# Shaping a minibinder for ribosomal protein uS15

The target is small ribosomal subunit protein uS15 from Methylorubrum extorquens: MSITAERKTALIKDYAKGNKDTGSPEVQIAILTERITNLTAHFKTHGKDNHSRRGLLKLVSQRRSLLDYLKRKEEARYRTLIERLGIRR

The starting design is a 79-residue minibinder: MSEEVRRILAEIDRLIRELESIRYTPSNREAIRDARVILLMHLQTFENFGDFWSEEEVREMRERLDRLRAIIERLMRQQ

Predicted complex (target, then binder):
């Protein structure tokens, strides 16, 4: 799912360590969190959409992998990010 | 080419160099798993931000991502 240039800039400003770096775990985790929220809302109205369900499971798994990676490499950054995004561990 | 794309390409190129000539061993399992996480992260970047990149940036990124994916798939098969 693509995002607007304005949203990209906002996500970079808000989450990139050192700014302007979409390749950081923080930016990608933030994007995944937004997509998970949007897709979860979709399920409240379309409960039998198996393609969207598989997509949601993929996004959740990918976010977990990135969070685990960030925690192993930079625990302080991990803690800041989960607090900021409201992610339960 | 933008600075952010250059940084991503450099990280992928480094991983390709590190992984292309090795075989799976129990001692390098964690490094291979980390590389797979980095690959998946950059695939997501490509999916979400590739629309904002030039044709050259898209081509360069796709080539590197495809090559790194193939290397990691080879290593995972050896597991």
């Amino acid at each position: 799912m693509s995002i607007t240039a304005e949203r990209k800039t906002a996500l970079i400003k808000d989450y990139a360590k050192g700014n302007k770096d979409t390749g950081s775990p923080e930016v990608q985790i933030a994007i995944l969190t937004e997509r998970i929220t949007n897709l979860t809302a979709h399920f409240k109205t379309h409960g039998k959409d198996n393609h969207s369900r598989r997509g949601l499971l993929k996004l959740v798994s990918q976010r977990r992998s990135l969070l685990d990676y960030l925690k192993r490499k930079e625990e302080a950054r991990y803690r800041t990010l989960i607090e900021r995004l409201g992610i339960r561990r | 080419m933008s600075e952010e794309v250059r940084r991503i390409l450099a990280e992928i190129d480094r991983l390709i160099r590190e992984l292309e000539s090795i075989r799976y061993t129990p001692s390098n399992r964690e490094a291979i798993r980390d590389a797979r996480v980095i690959l998946l992260m950059h695939l997501q970047t490509f999916e979400n931000f590739g629309d904002f990149w030039s044709e050259e940036e898209v081509r360069e990124m796709r080539e590197r991502l495809d090559r790194l994916r193939a290397i990691i798939e080879r290593l995972m098969r050896q597991q």

The site on the target includes a loop, N19 to S24, and the helical surfaces around it. Target A5, K8, I12, V27 and I31 lie toward one end, P25 and Q28 near the middle, and L66, Y69, R72 and K73 toward the other end. Binder helix 2 runs across these surfaces, while helix 1 meets the loop.

All structures and outcomes here come from computational prediction, and none has been measured in an experiment. Each candidate is made from, and compared with, the best design so far, called the template.

## The contact face of helix 2

Candidate 1 carries F49Y. In the starting binder, F49 rests against target K8, T22, V27 and I31. The mutation is predicted to be deleterious. The variant cannot be placed reliably on the target, so its contacts are unknown. One plausible reason is that the added hydroxyl enters a largely nonpolar pocket without finding a hydrogen-bond partner.

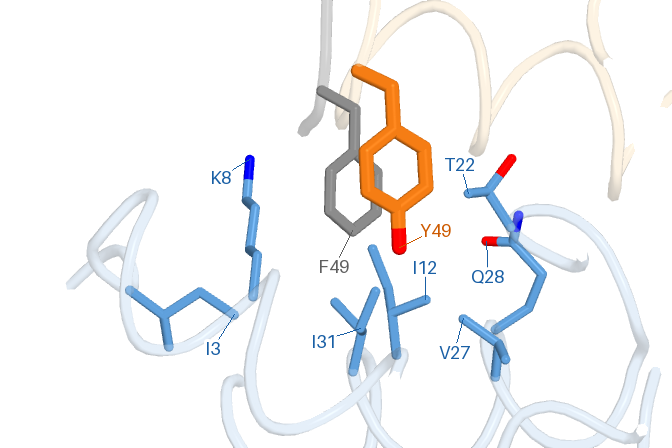
F49Y is shown near target K8, T22, V27 and I31, with the old side chain gray, the new one orange and target residues blue. These views use one predicted model apiece and draw its polar contacts as dashes; the text follows the consensus of the predictions, so the two can differ.

Candidate 2 combines I38D and M41V. Binder I38 touches target Y69, and M41 lies against target G23, P25, Q28 and L66. Together the mutations are predicted to be neutral, and the template stays. The binder shifts: D38 keeps the tyrosine contact and forms salt bridges with target R72 and K73, while V41 meets target S65, L66 and Y69. Binder E11 gains a hydrogen bond to that tyrosine, but E4 loses its bonds to target T22. The gains and losses may simply cancel.

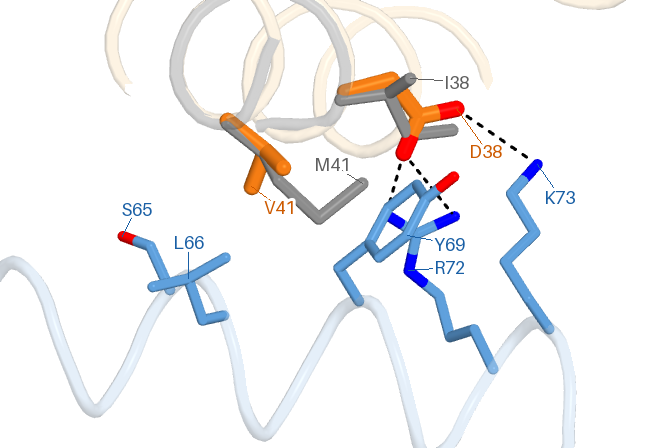
I38D and M41V appear with target S65, L66, Y69, R72 and K73, with the old binder superimposed on the new pose.

Candidate 3 introduces F52W and E57R. Binder F52 touches only target A5, and E57, in helix 3, has no lasting target contact. This pair is predicted to be strongly beneficial and gives the new template. W52 reaches target K8 and I12 as well as A5, whereas R57 remains off the interface. The larger indole ring probably covers more nonpolar surface, including the lysine's hydrocarbon stem, although its contribution cannot be separated from that of E57R.

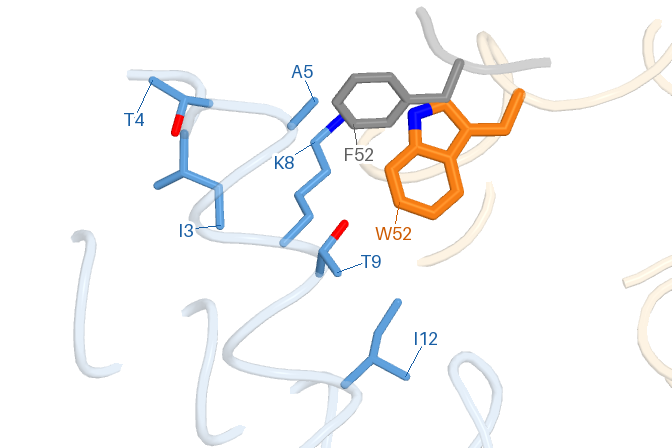
F52W is shown beside target A5, K8, T9 and I12.

Candidate 4 pairs V37M with N48Q. In the template, V37 sits against target S65, L66 and Y69. Binder N48 makes a backbone hydrogen bond with target K8, bonds to target Q28 and touches target I31. The predicted effect is strongly deleterious. M37 keeps the same neighbors, but Q48 loses the bond to target Q28. Binder I38 also leaves target Y69, and F49 leaves target V27. The longer side chains may disturb the fit around them, which a new salt bridge from binder E30 to target R72 does not appear to offset.

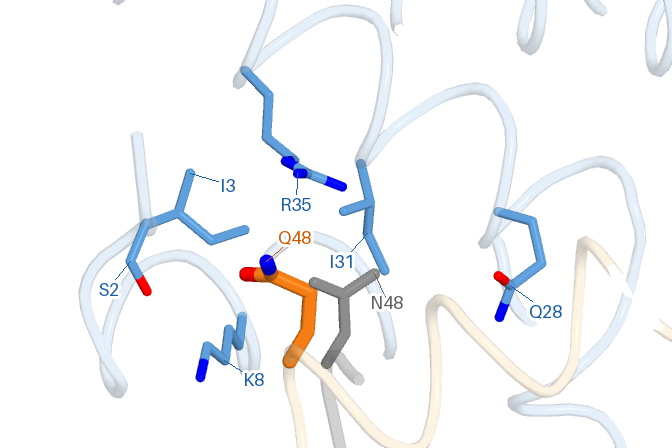
N48Q is shown with target K8, Q28, I31 and R35.

Candidate 5 carries V37M and F49M. Binder V37 contacts target S65, L66 and Y69, while F49 occupies the pocket formed by target K8, I12, T22, V27 and I31. The combination is predicted to be strongly deleterious. No dependable arrangement of the complex emerges. Replacing a compact branched residue and a rigid ring with flexible chains could loosen both patches at once.

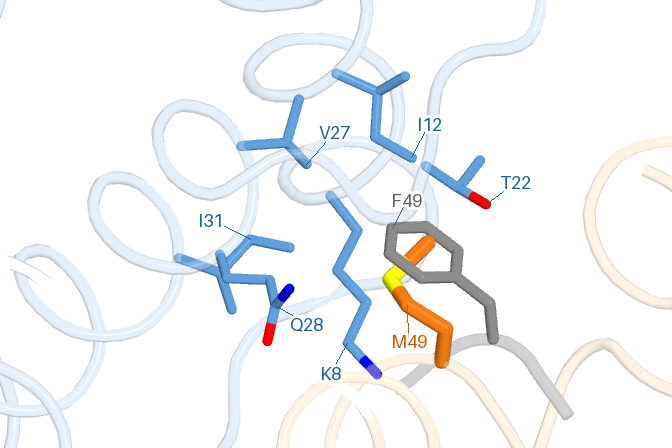
F49M is shown among target K8, I12, T22, V27 and I31.

## The target's Y69 patch and T22 loop

Candidate 6 makes the mutations R33Q and I38R. Binder R33 lies close to the similarly charged target R72, and I38 touches target Y69. The pair is predicted to be deleterious. Q33 has no persistent partner, and R38 hydrogen-bonds to the tyrosine in place of the nonpolar contact. Removing one positive charge while adding another near target R72 and K73 may bring little relief from repulsion, at the cost of some packing.

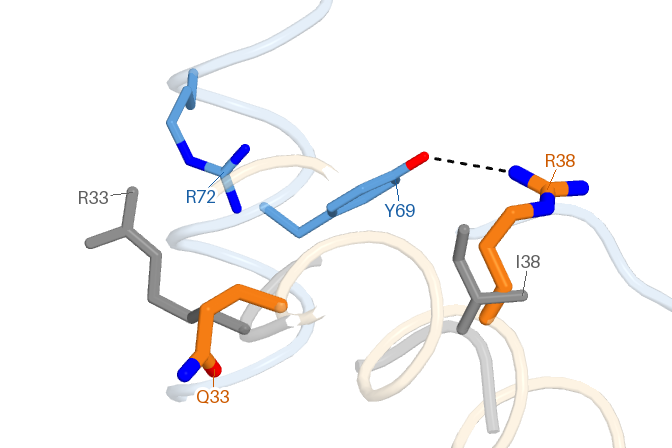
R33Q and I38R are shown opposite target Y69 and R72.

Candidate 7 combines E4D and V37L. Binder E4 hydrogen-bonds to target T22 and lies against the similarly charged target D21, while V37 touches target S65, L66 and Y69. The prediction is a deleterious change. D4 still bonds to the threonine and remains near the aspartate. Binder L37 and M41 both lack contact with target L66, which now meets binder L40. Leucine may fit this space less well than valine, though E4D could share the blame.

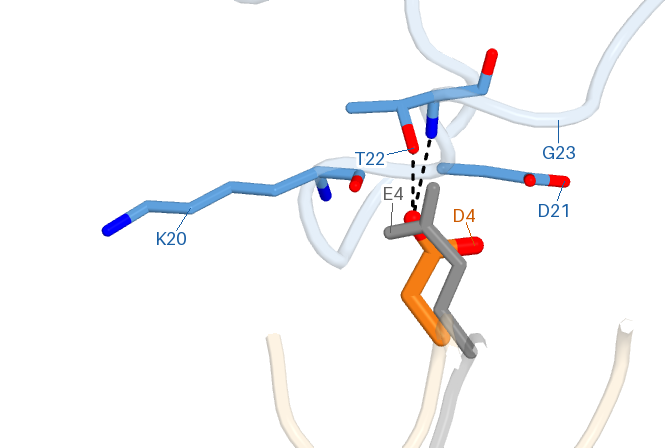
E4D is shown beside target K20, D21, T22 and G23.

Candidate 8 joins V37M to T45A. Binder V37 faces target S65, L66 and Y69, and T45 hydrogen-bonds to target Q28 and the backbone of target T22. These mutations are predicted to be deleterious. A45 has no hydroxyl and only grazes target T22, G23 and Q28. M37 retains the valine's partners, but binder I38 loses target Y69. Either the missing hydrogen bonds or the altered packing could account for the result.

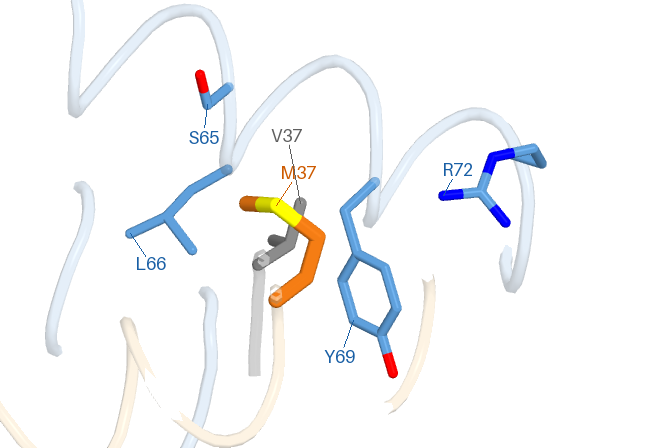
V37M is shown against target S65, L66, Y69 and R72.

Candidate 9 carries V37M alone, replacing the valine that touches target S65, L66 and Y69. It is predicted to be strongly deleterious. M37 keeps the serine and tyrosine contacts, but both it and binder M41 lose target L66, and I38 loses target Y69. Methionine is thus unfavorable here by itself, probably because its length keeps neighboring side chains from seating. The contacts do not explain why the penalty is milder alongside T45A.

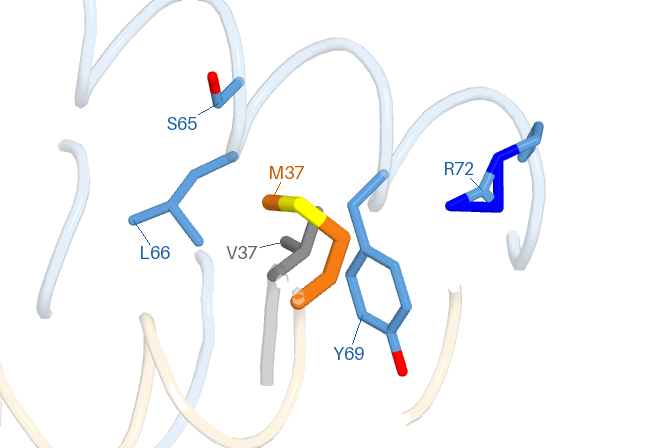
The single mutation V37M appears with target S65, L66, Y69 and R72.

Candidate 10 introduces E4R and E47P. Binder E4 contacts target D21 and T22, and E47 forms a salt bridge with target R35. A strongly deleterious effect is predicted, and the binder's position becomes uncertain. Arginine might in principle complement target D21, but proline removes the charge needed for the salt bridge and lacks the amide hydrogen that sustains a helix. Distortion of helix 2 is a reasonable inference, although neither mutation is examined alone.

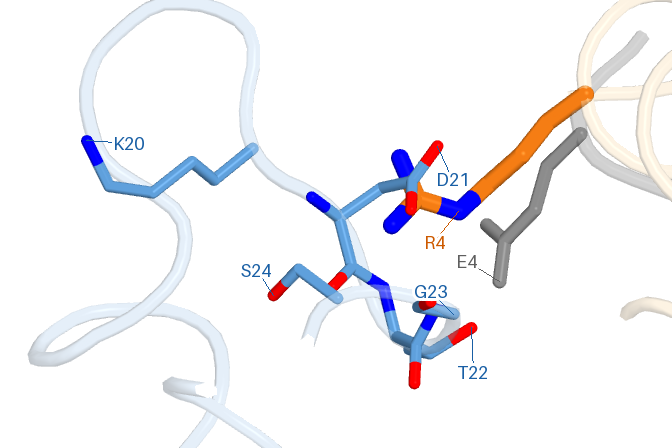
E4R is shown near target K20, D21, T22, G23 and S24, with the variant superimposed on the earlier design's pose.

## Helix 2 and the scaffold behind it

Candidate 11 carries M41I and Q44N. In the template, M41 touches target S24, P25, Q28 and L66, and Q44 touches target L32. The pair is predicted to be beneficial, so both mutations join F52W and E57R in the template. I41 spans target G23, P25, L66 and Y69, while N44 lies against target Q28. Binder L40 gains target Q62 and L66, although I38 draws away from target Y69. The more compact side chains may let the middle of the helix settle closer, but the credit belongs to the pair.

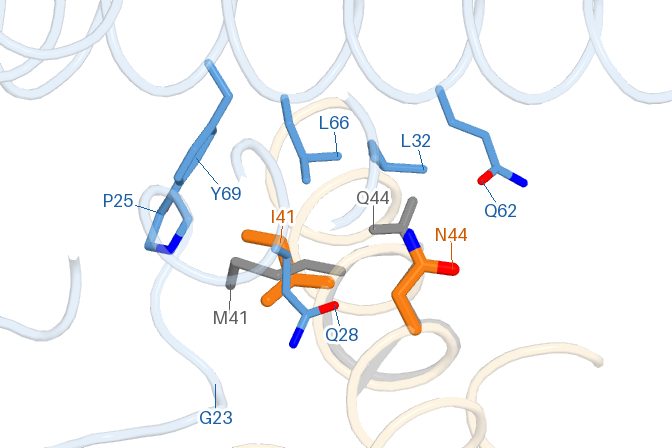
M41I and Q44N are shown with target G23, P25, Q28, L32, Q62, L66 and Y69.

Candidate 12 makes the mutation W53F in the binder loop after helix 2, where the tryptophan has no sustained target contact. The change is predicted to be strongly deleterious. F53 also stays off the target, yet binder I41 loses target Y69 and H42 gains target G23. Direct contact cannot explain the outcome. The tryptophan may instead support the fold that positions helix 2.

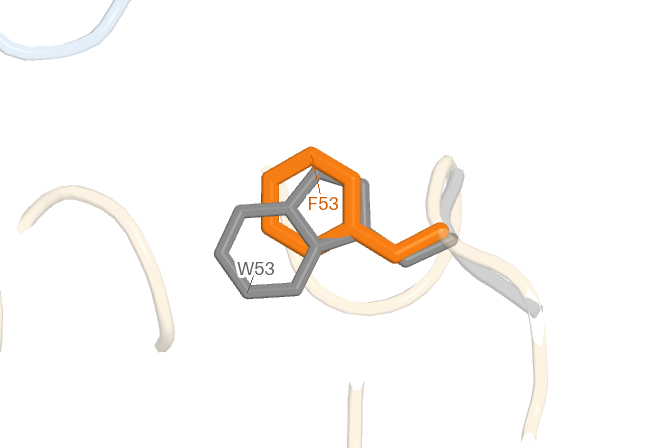
W53F is shown with no target residue close enough to draw.

Candidate 13 combines F49M and E60A. Binder F49 contacts target K8, I12, T22, V27 and I31, whereas E60, in helix 3, has no regular partner on the target. The computed outcome is strongly deleterious. As with candidate 5, the complex is too uncertain for contacts to be read. The shared F49M mutation suggests that the ring matters, without excluding an effect of E60A.

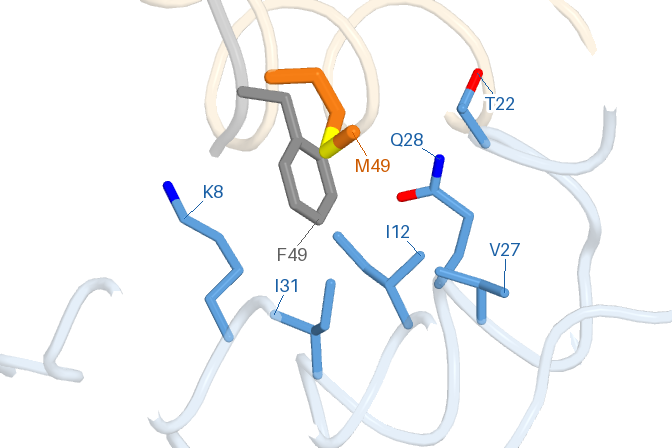
F49M appears beside target K8, I12, T22, V27, Q28 and I31.

Candidate 14 carries I38A, at a binder residue that now only brushes target Y69. The mutation is predicted to be deleterious. A38 makes no lasting contact, binder V37 loses target L66, and I41 loses target Y69, although E30 gains a salt bridge to target K73. Some bulk at position 38 may help to seat its neighbors. The aspartate in candidate 2 perhaps compensates through its salt bridges.

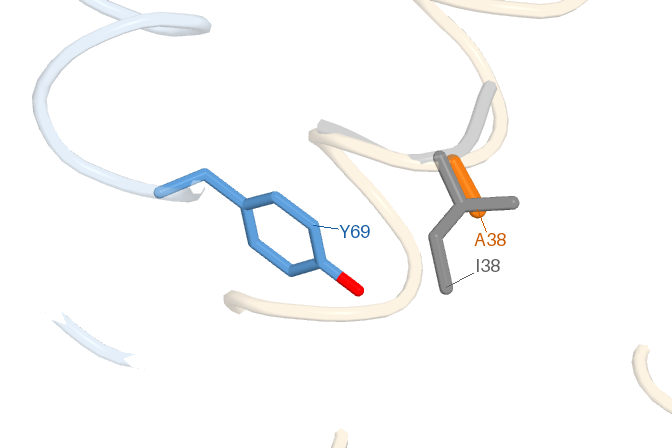
I38A is shown next to target Y69.

Candidate 15 restores two starting residues through N44Q and W52F. In the template, N44 touches target Q28, and W52 covers target A5, K8 and I12. The double reversion is predicted to be strongly deleterious. Q44 touches target Q28 and L32, but F52 no longer holds any consistent contact. Loss of the tryptophan's packing is the likelier cause and agrees with candidate 3, though neither candidate isolates it.

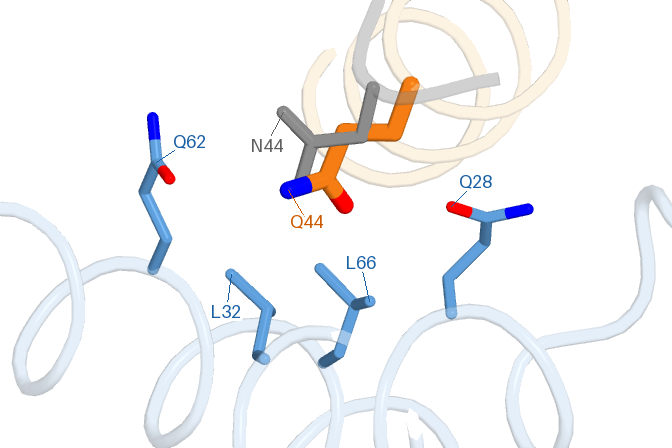
N44Q is shown among target Q28, L32, Q62 and L66.

Candidate 16 pairs V37M with I38A. Binder V37 now rests on target L66 and Y69, and I38 lightly touches the same tyrosine. Together they are predicted to be strongly deleterious. M37 reaches target S65, L66 and Y69, but A38 has no stable partner and binder D34 loses its packing against the tyrosine. Shrinking the adjacent residue apparently does not create useful room for methionine.

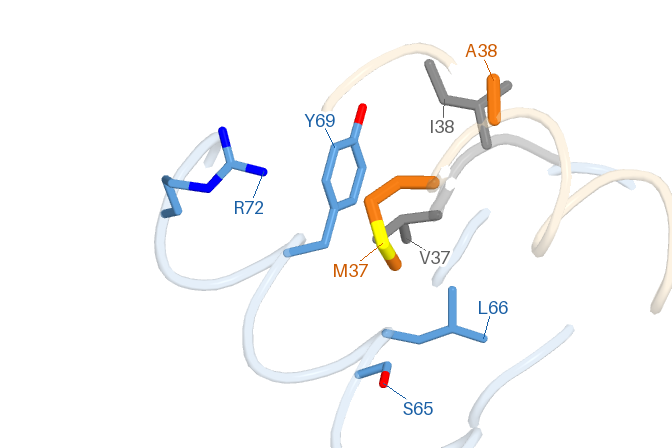
V37M and I38A are shown facing target S65, L66, Y69 and R72.

Candidate 17 carries F49M alone, replacing the ring that contacts target K8, I12, T22, V27 and I31. The predicted effect is strongly deleterious. M49 retains only target I12, and binder T45 loses both its packing against target T22 and its bond to that residue's backbone. Phenylalanine therefore seems to fill the pocket and steady a nearby polar contact, which a flexible hydrophobic chain does not reproduce.

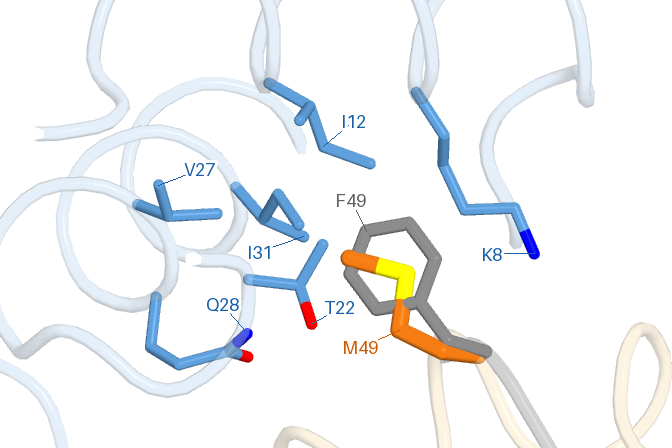
The single mutation F49M is shown with target K8, I12, T22, V27 and I31.

Candidate 18 introduces I71A in binder helix 3, where the isoleucine has no persistent contact with the target. It is predicted to be beneficial and becomes the template. A71 is likewise off the interface, so the contacts offer no explanation. A subtle adjustment of packing among the binder's helices is possible.

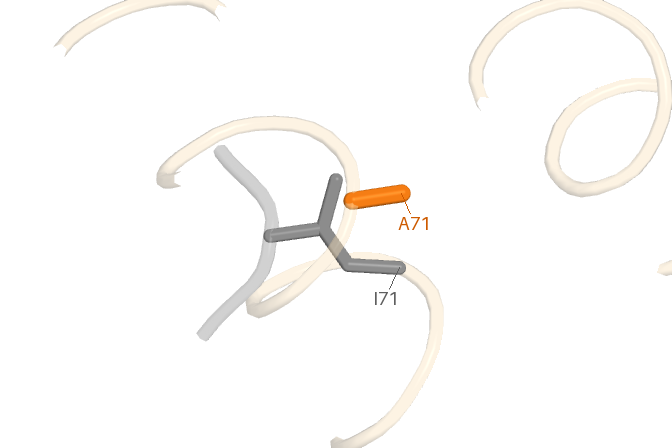
I71A is shown with no target residue near enough to include.

## The assembled interface

Candidate 18 is the best design overall. It carries M41I, Q44N, F52W, E57R and I71A, has a confidently modeled interface, and is predicted to be a large improvement on the start.

Its sequence is: MSEEVRRILAEIDRLIRELESIRYTPSNREAIRDARVILLIHLNTFENFGDWWSEERVREMRERLDRLRAAIERLMRQQ

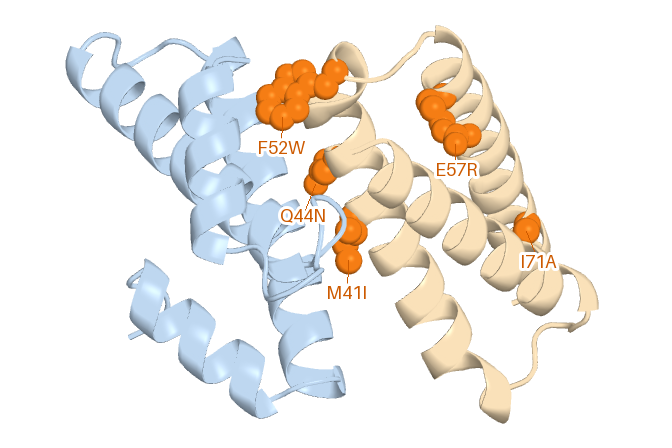
The final complex is shown with the target pale blue, the binder pale orange and the side chains that differ from the start as orange spheres.

The predictions favor a binder whose helix 2 presents large aromatic residues at one end and compact, branched residues toward the other. F49 suits the pocket around target I12, V27 and I31, and W52, introduced together with R57, covers target A5, K8 and I12. Binder V37 and I41 fit against target L66 and Y69, with I38 alongside.

Polar side chains complete the modeled interface. Binder N44 hydrogen-bonds to target Q62, T45 to target Q28 and the T22 backbone, and N48 to target Q28. Acidic residues meet the target's positive charges: binder D34 pairs with target R72 and K73, E47 with target R35, and D51 with target K8.

The predictions disfavor methionine at binder position 37, alanine at 38, tyrosine or methionine at 49, and phenylalanine in place of W53, even though that residue lies off the interface. V37L, I38R, T45A, E47P and N48Q also call for caution, though each appears only in a pair. Away from the target, alanine is favored over isoleucine at binder position 71.